Researcher: What is the target, and where does the binder sit?

Modeller: It is a COX assembly mitochondrial protein from Trebouxiophyceae, possibly one domain of it. A 92-residue helical minibinder lies against its helices and a connecting loop. All structures and outcomes here are computed predictions, untested by experiment.

Researcher: The target sequence is: MKLPEQHVSRKVEEALLYRLKQKALEECKERAQAYADCCSGRVFSAVWSCREEFKDLNVCLSQHTTPQVLNELKRRWMEAGQPETPKWDALLKNL

The starting binder is: MKELAKEVLREIIRELERIDKILEKIEEPSEELLEDINIIFDQAYVALYYLEVDNPTHKVHELQKIQRNYRKLGPKVLKKIIRMIKEVLAEN

Predicted complex (target, then binder):
Amino acid sequence: MKLPEQHVSRKVEEALLYRLKQKALEECKERAQAYADCCSGRVFSAVWSCREEFKDLNVCLSQHTTPQVLNELKRRWMEAGQPETPKWDALLKNL
Amino acid sequence: MKELAKEVLREIIRELERIDKILEKIEEPSEELLEDINIIFDQAYVALYYLEVDNPTHKVHELQKIQRNYRKLGPKVLKKIIRMIKEVLAEN
Repeated sequence: MKLPEQHVSRKVEEALLYRLKQKALEECKERAQAYADCCSGRVFSAVWSCREEFKDLNVCLSQHTTPQVLNELKRRWMEAGQPETPKWDALLKNL
Repeated sequence: MKELAKEVLREIIRELERIDKILEKIEEPSEELLEDINIIFDQAYVALYYLEVDNPTHKVHELQKIQRNYRKLGPKVLKKIIRMIKEVLAEN
């Protein structure tokens, strides 16, 4: 954990987090499909019937959106010179 | 996925309202009830995630903070969560 904390404006943090959340969904798309399939096929409660699919997806999304991952994305954005139109593929690579 | 997430959130509201009424009648929730609340919060996280991905709100982060501390915050926090989810549904 020796990474320094990165401080950006609230608007910048929201924009970075938005992009990170989109990347996390792509990384977790197979689990997202499993969740959607379970919920679509149910006759009764999705909350209880599909809870394992929920848990798997929750864990996957959470792993890709930790404060540590966001802090690394902030660091990369700062190193790129705080661009107004970032090259998102490069910033998000291997996160 | 947004329409599915909305349906799940409506179901979550119904389940949390049922639990809230139970909590009004008891002093100490059982470990089973606390685990049920945790399961429901996990699913609320996923559903809110889908609604937030196109709309940059911070509701998912607020839920995570409450989920980590709900055992300490007590049953009154459920009413706040129910209101938050209803507001998200009204906005989407």

Suppose the binder takes glutamate 15 to aspartate and tyrosine 50 to histidine. What happens to binding?

Modeller: Predicted binding falls sharply. Glu15 only grazes target Trp48, while Tyr50 rests against target Leu25, Tyr35 and Leu57. A smaller, more polar histidine may suit that hydrophobic patch poorly, but the variant has no reliable pose, and neither swap is isolated.

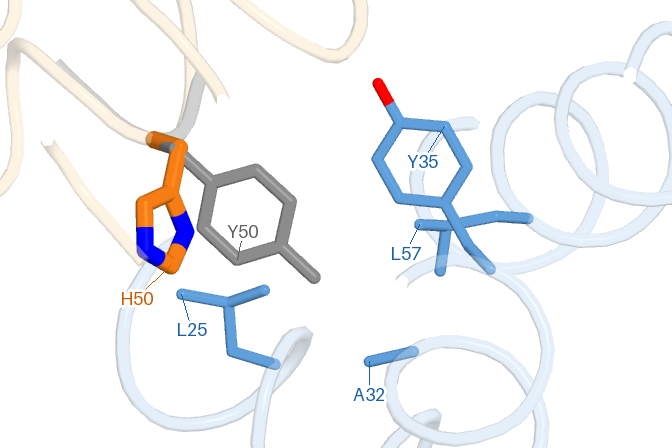
Tyrosine 50 (gray) to histidine (orange), with target Leu25, Ala32, Tyr35 and Leu57 (blue). Each close-up shows one of several predicted models, with close polar atoms joined by dashes; only those that persist from model to model count as bonds in the text.

Researcher: Evaluate aspartate 36 to tryptophan with valine 53 to isoleucine: better, worse or equivalent?

Modeller: A worse predicted binder. In the start, Asp36 touches target Trp48 and Val53 touches target Gln22. Both swaps add bulk and either could crowd the interface, though the new arrangement is uncertain.

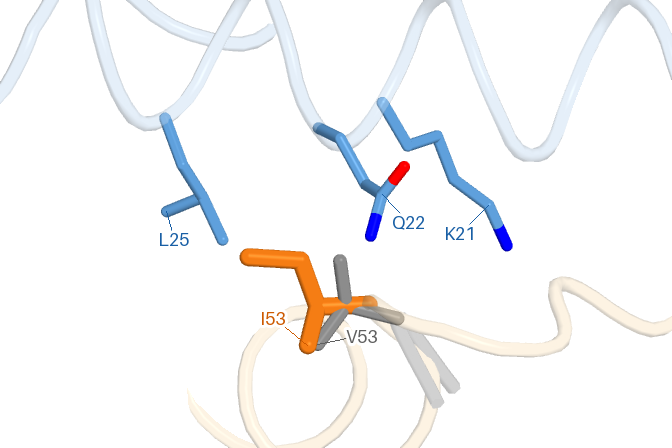
Valine 53 to isoleucine, with target Lys21, Gln22 and Leu25.

Researcher: True or false: valine 8 to glutamate strengthens binding.

Modeller: False; modelled binding gets much weaker. Val8, in the first helix, sits against target Phe54. The variant cannot be placed confidently, but burying a charge beside that ring is probably costly.

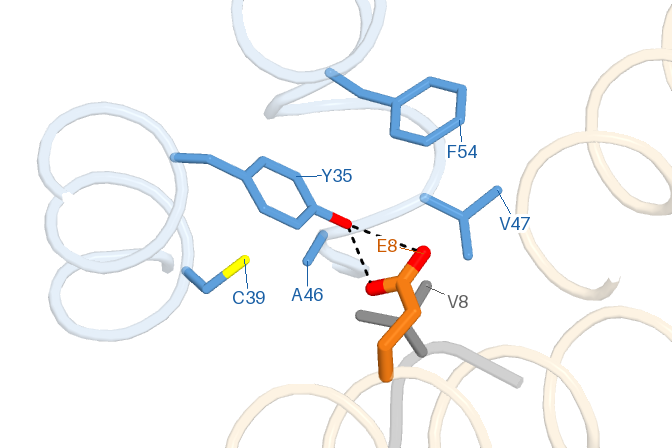
Valine 8 to glutamate, with target Cys39, Ala46 and Phe54.

Researcher: Would glutamate 11 to phenylalanine tighten or loosen the grip?

Modeller: Loosen it, by prediction. Glu11 hydrogen-bonds to target Ser45 and the backbone of target Ala46 and Val47. Phenylalanine's side chain cannot make those bonds, which may explain why no clear pose emerges.

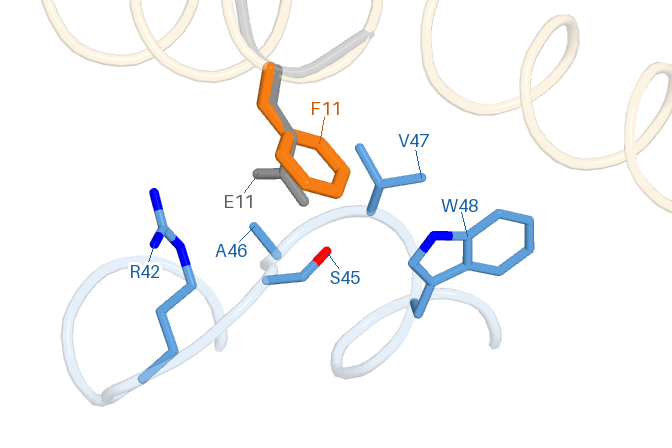
Glutamate 11 to phenylalanine, with target Ser45, Ala46 and Val47.

Researcher: Does aspartate 36 to threonine with valine 46 to leucine hurt or help?

Modeller: It hurts predicted binding. Along the second helix, Asp36 meets target Trp48, and Val46 nestles among target Tyr35, Leu57 and Asn58. Leucine may fit less well, but two swaps and an uncertain pose leave the cause open.

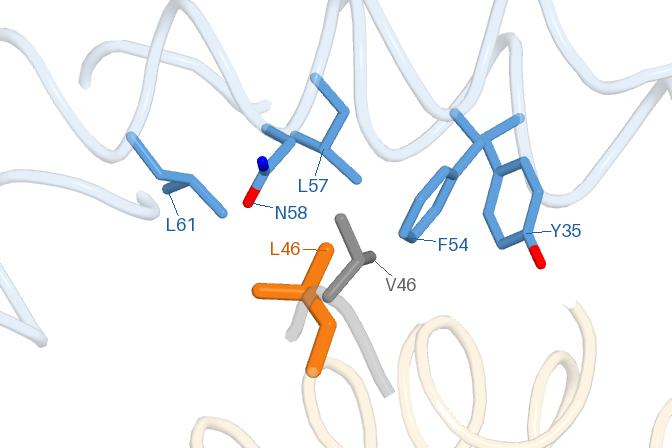
Valine 46 to leucine, with target Tyr35, Leu57 and Asn58.

Researcher: How does glutamate 11 to lysine with histidine 61 to glutamate alter the interaction?

Modeller: The computed interaction is diminished, with no dependable pose. Lysine cannot accept hydrogen bonds as Glu11 does, and glutamate puts a charge where His61 touches target Leu17. Either could matter.

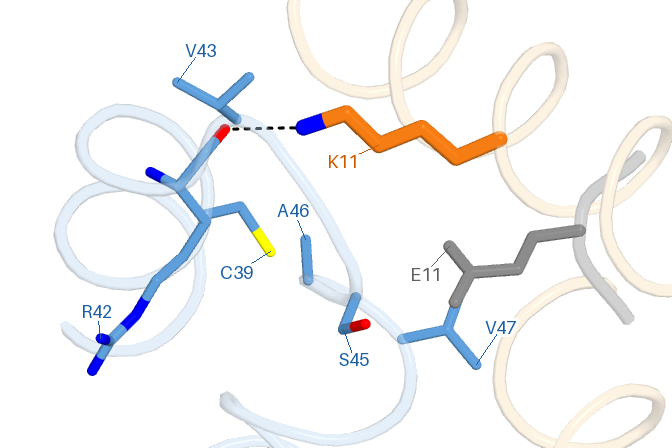
Glutamate 11 to lysine, with target Arg42, Ser45, Ala46 and Val47.

Researcher: What happens with valine 53 to tyrosine?

Modeller: Predicted binding decreases. Val53 lies in a binder loop against target Gln22. The ring's placement is unclear, but this loop may have little room for bulk.

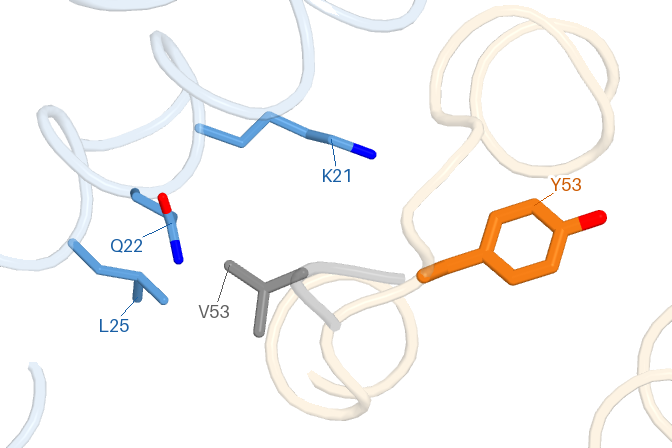
Valine 53 to tyrosine, with target Lys21, Gln22 and Leu25.

Researcher: Is isoleucine 12 to phenylalanine better, worse or equivalent?

Modeller: Worse, as modelled. Ile12 only brushes target Val47. A larger ring might disturb the first helix's packing, though there is no trustworthy pose to show it.

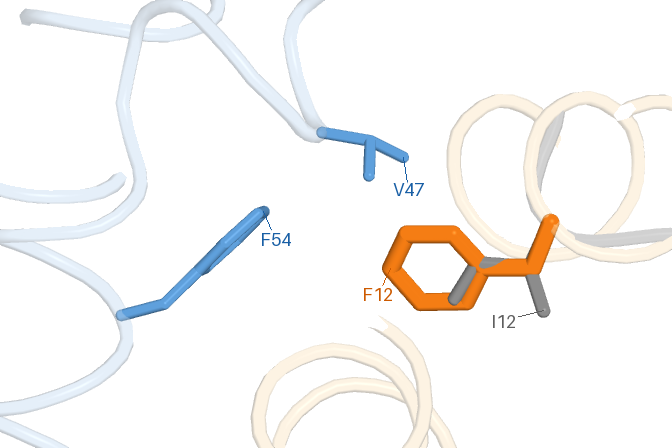
Isoleucine 12 to phenylalanine, with target Val47 and Phe54.

Researcher: True or false: glutamate 11 to aspartate with tyrosine 45 to aspartate strengthens binding.

Modeller: True, predicted binding improves greatly over the start. Asp11 still touches target Ser45 and bonds to the target's Ala46 backbone, giving up the other hydrogen bonds. Position 45 trades contact with target Asn58 and Leu61 for a salt bridge to target Lys21. The binder shifts, and its Asp36 pairs with target Arg51. Better charge matching may be responsible, though neither swap earns credit alone. Both carry forward in the best design so far.

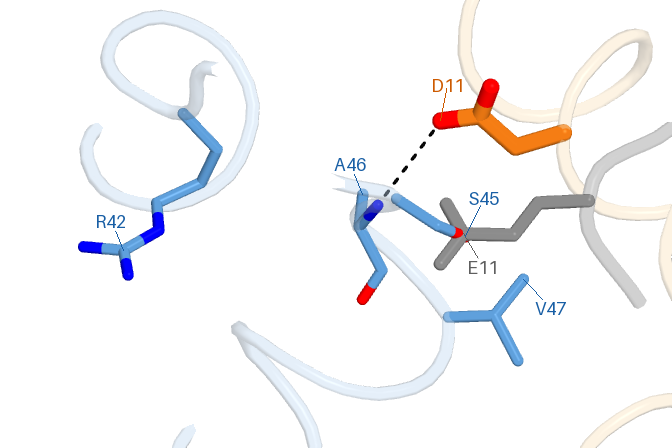
Glutamate 11 to aspartate, with target Arg42, Ser45, Ala46 and Val47.

Researcher: Would aspartate 36 to glutamate tighten or loosen that design's grip?

Modeller: Loosen it considerably, by prediction. Glu36 stays against target Trp48 but loses the bridge to target Arg51, and binder Asp42 loses its hydrogen bond to target Asn58. With charge unchanged, the longer acid may simply sit badly.

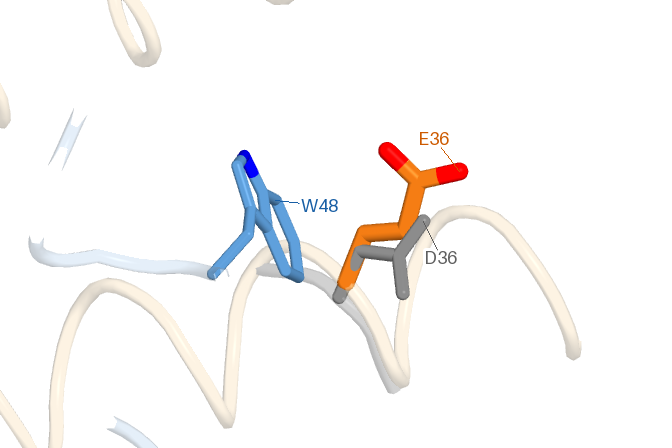
Aspartate 36 to glutamate, with target Trp48.

Researcher: Does isoleucine 40 to valine with lysine 59 to methionine hurt or help?

Modeller: It hurts modelled binding badly, leaving the pose unresolved. Ile40 covers target Val47 and Trp48, while Lys59 has no lasting target contact. Trimming that hydrophobic cover is a plausible cause, but the swaps are not separated.

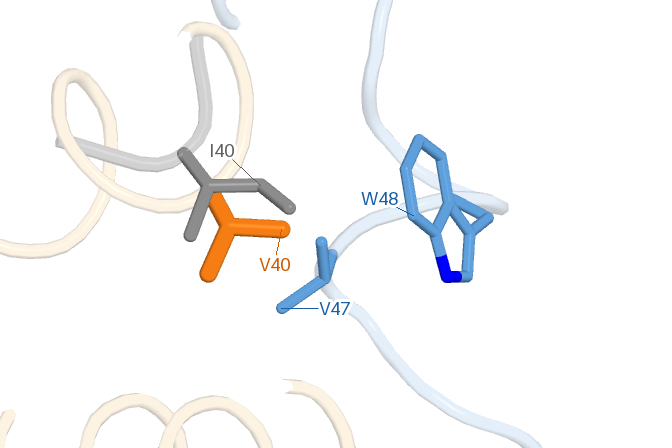
Isoleucine 40 to valine, with target Val47 and Trp48.

Researcher: How does lysine 59 to glycine with valine 60 to isoleucine alter the interaction?

Modeller: The predicted interaction is greatly diminished. Neither position steadily touches the target before or after, yet the binder moves and loses its bridge to target Arg51. Glycine might destabilize the third helix; direct contacts offer no explanation.

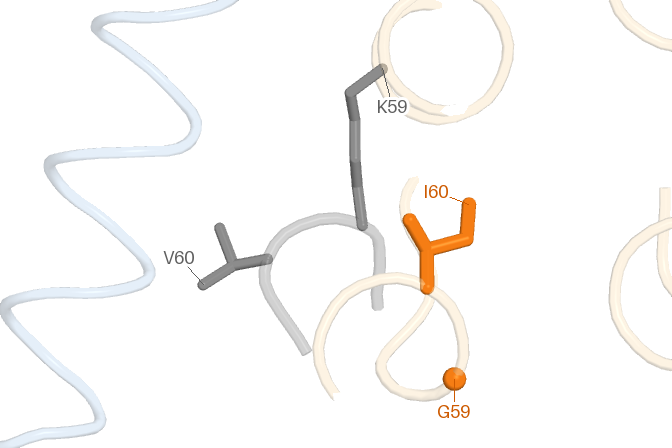
Lysine 59 to glycine and valine 60 to isoleucine, with no target residue near enough to draw.

Researcher: What happens with tyrosine 49 to isoleucine?

Modeller: Predicted binding increases. Ile49 keeps tyrosine's contacts with target Tyr18, Lys21 and Leu25 and adds target Gln22. A compact, branched side chain seems to fit this helical surface better. The swap is kept.

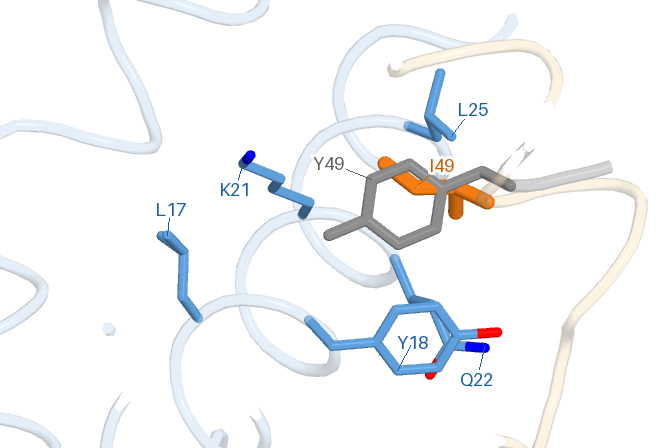
Tyrosine 49 to isoleucine, with target Tyr18, Lys21, Gln22 and Leu25.

Researcher: Evaluate aspartate 11 to glutamine with tyrosine 50 to lysine.

Modeller: A worse predicted binder than the best design so far. Gln11 bonds to the target backbone at Arg42, Val43 and Ala46, but lacks the salt bridge Asp11 now makes with target Arg42. Binder Glu7 and Asp36 lose their bridges too. Lys50 touches target Leu25 as tyrosine does. Losing either the acid or the ring could be responsible.

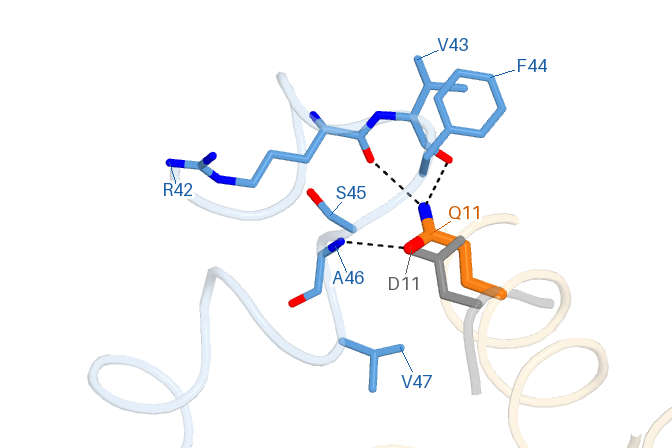
Aspartate 11 to glutamine, with target Arg42, Val43, Phe44 and Ala46.

Researcher: True or false: lysine 65 to tyrosine strengthens binding.

Modeller: True, computed binding improves. Lys65 has no steady partner on the target, whereas Tyr65 lies against target Arg10 and Glu14. Its broad ring probably extends the interface along the third helix. This swap carries forward.

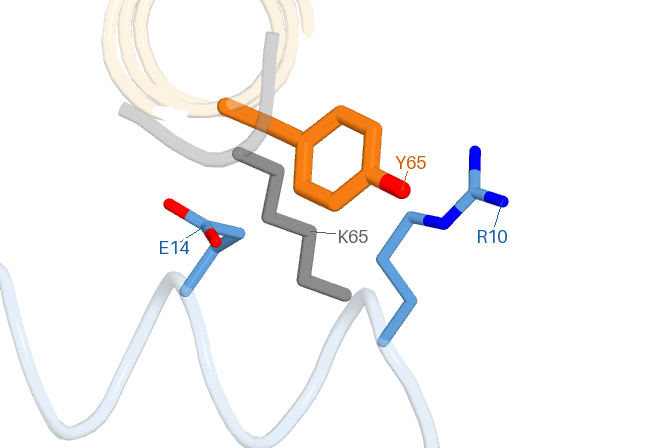
Lysine 65 to tyrosine, with target Arg10 and Glu14.

Researcher: Would leucine 48 to valine tighten or loosen the grip?

Modeller: Neither, likely; the prediction is about level. Both residues bond to target Tyr18 through their own backbone, so the side chain may matter little. Leu48 stays.

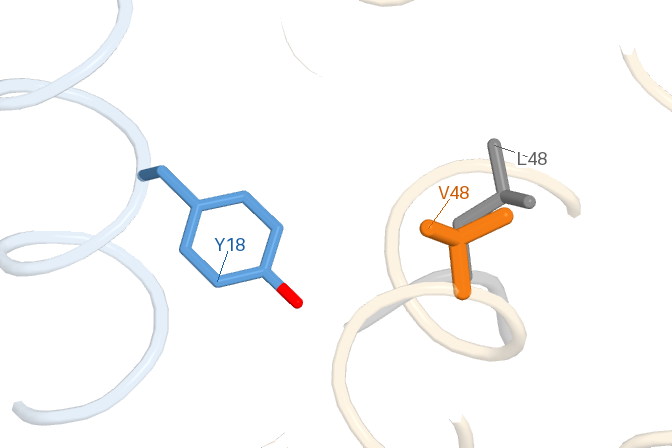
Leucine 48 to valine, with target Tyr18.

Researcher: Does valine 46 to isoleucine hurt or help?

Modeller: Neither, as modelled. Ile46 retains valine's contacts with target Leu25 and Phe54 and reaches target Leu61, while binder Val60 and Gln64 lose touch with target Tyr18. These changes may cancel, and Val46 remains.

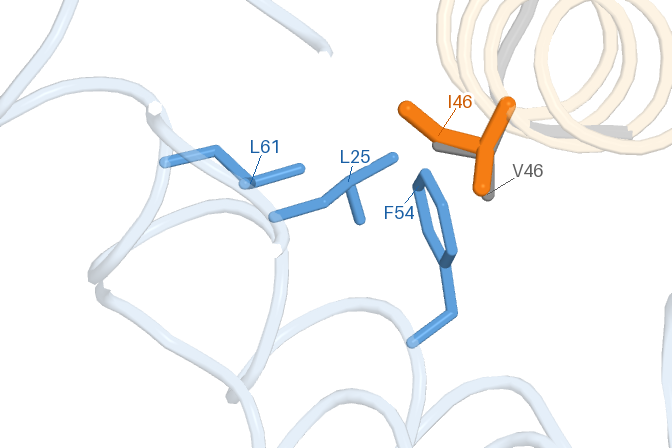
Valine 46 to isoleucine, with target Leu25, Phe54 and Leu61.

Researcher: How does aspartate 36 to methionine alter the interaction?

Modeller: The predicted interaction is essentially unaltered. Met36 keeps contact with target Trp48 and loses the bridge to target Arg51, while binder Ile40 and Gln43 gain contacts that may compensate. Losing that bridge therefore cannot by itself explain the glutamate result. Asp36 stays.

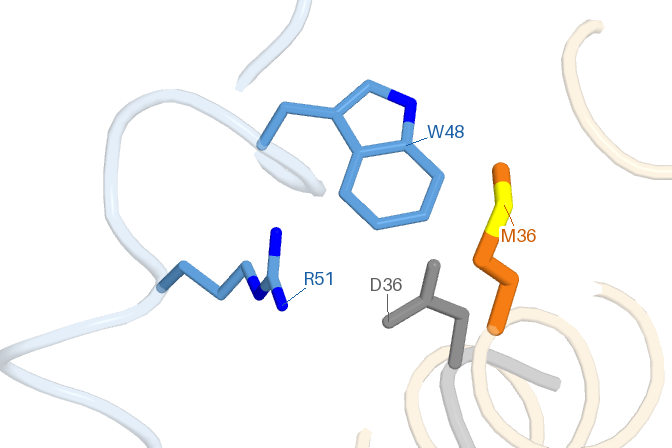
Aspartate 36 to methionine, with target Trp48 and Arg51.

Researcher: What happens with valine 53 to glycine and histidine 61 to leucine?

Modeller: Predicted binding increases. Gly53 keeps valine's backbone hydrogen bond to target Gln22 and adds one to target Tyr18, perhaps because the loop bends more freely. Leu61 meets target Glu14, Ala15 and Tyr18 as histidine does, but with a more hydrophobic surface. Their contributions cannot be separated, and both are kept.

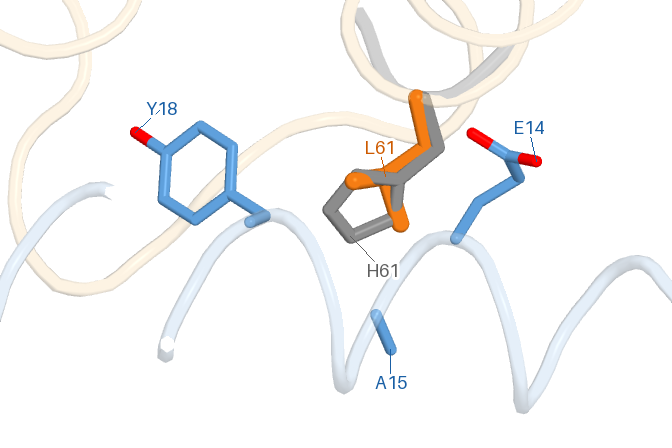
Histidine 61 to leucine, with target Glu14, Ala15 and Tyr18.

Researcher: Which design is best overall?

Modeller: That variant, with Asp11, Asp45, Ile49, Gly53, Leu61 and Tyr65. Its interface is confidently modelled, and it is predicted to bind far better than the start: MKELAKEVLRDIIRELERIDKILEKIEEPSEELLEDINIIFDQADVALIYLEGDNPTHKVLELQYIQRNYRKLGPKVLKKIIRMIKEVLAEN

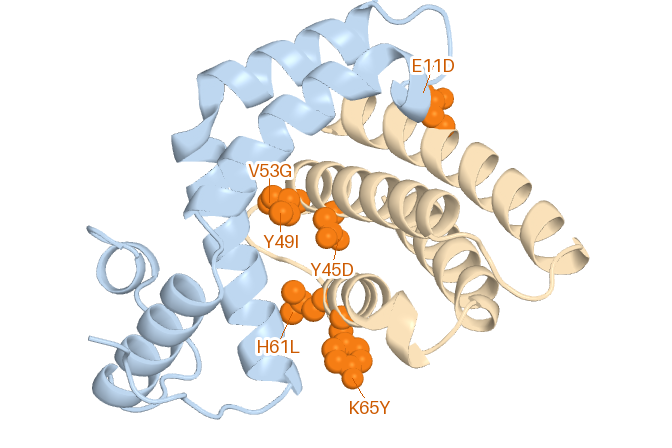
The final complex, with the target pale blue, the binder pale orange and side chains that differ from the start as orange spheres.

Researcher: What does this target want from a binder?

Modeller: The predictions favor a hydrophobic center: binder Val8 against target Cys39 and Ala46, Ile40 against target Val47, Val46 against target Phe54, and Ile49 and Tyr50 against target Leu25. Around it, they favor short acids at binder positions 11 and 45, facing target Arg42 and Lys21. Aspartate or methionine suits position 36, whereas glutamate does not. Toward the target's N-terminus, they favor tyrosine at binder position 65, and glycine at 53 together with leucine at 61.

They argue against an acid at binder position 8 and large rings at 11, 12 or 53. Less certainly, since those swaps come in pairs, they also discourage shrinking Ile40, replacing Tyr50 with histidine or lysine, and putting glycine at 59.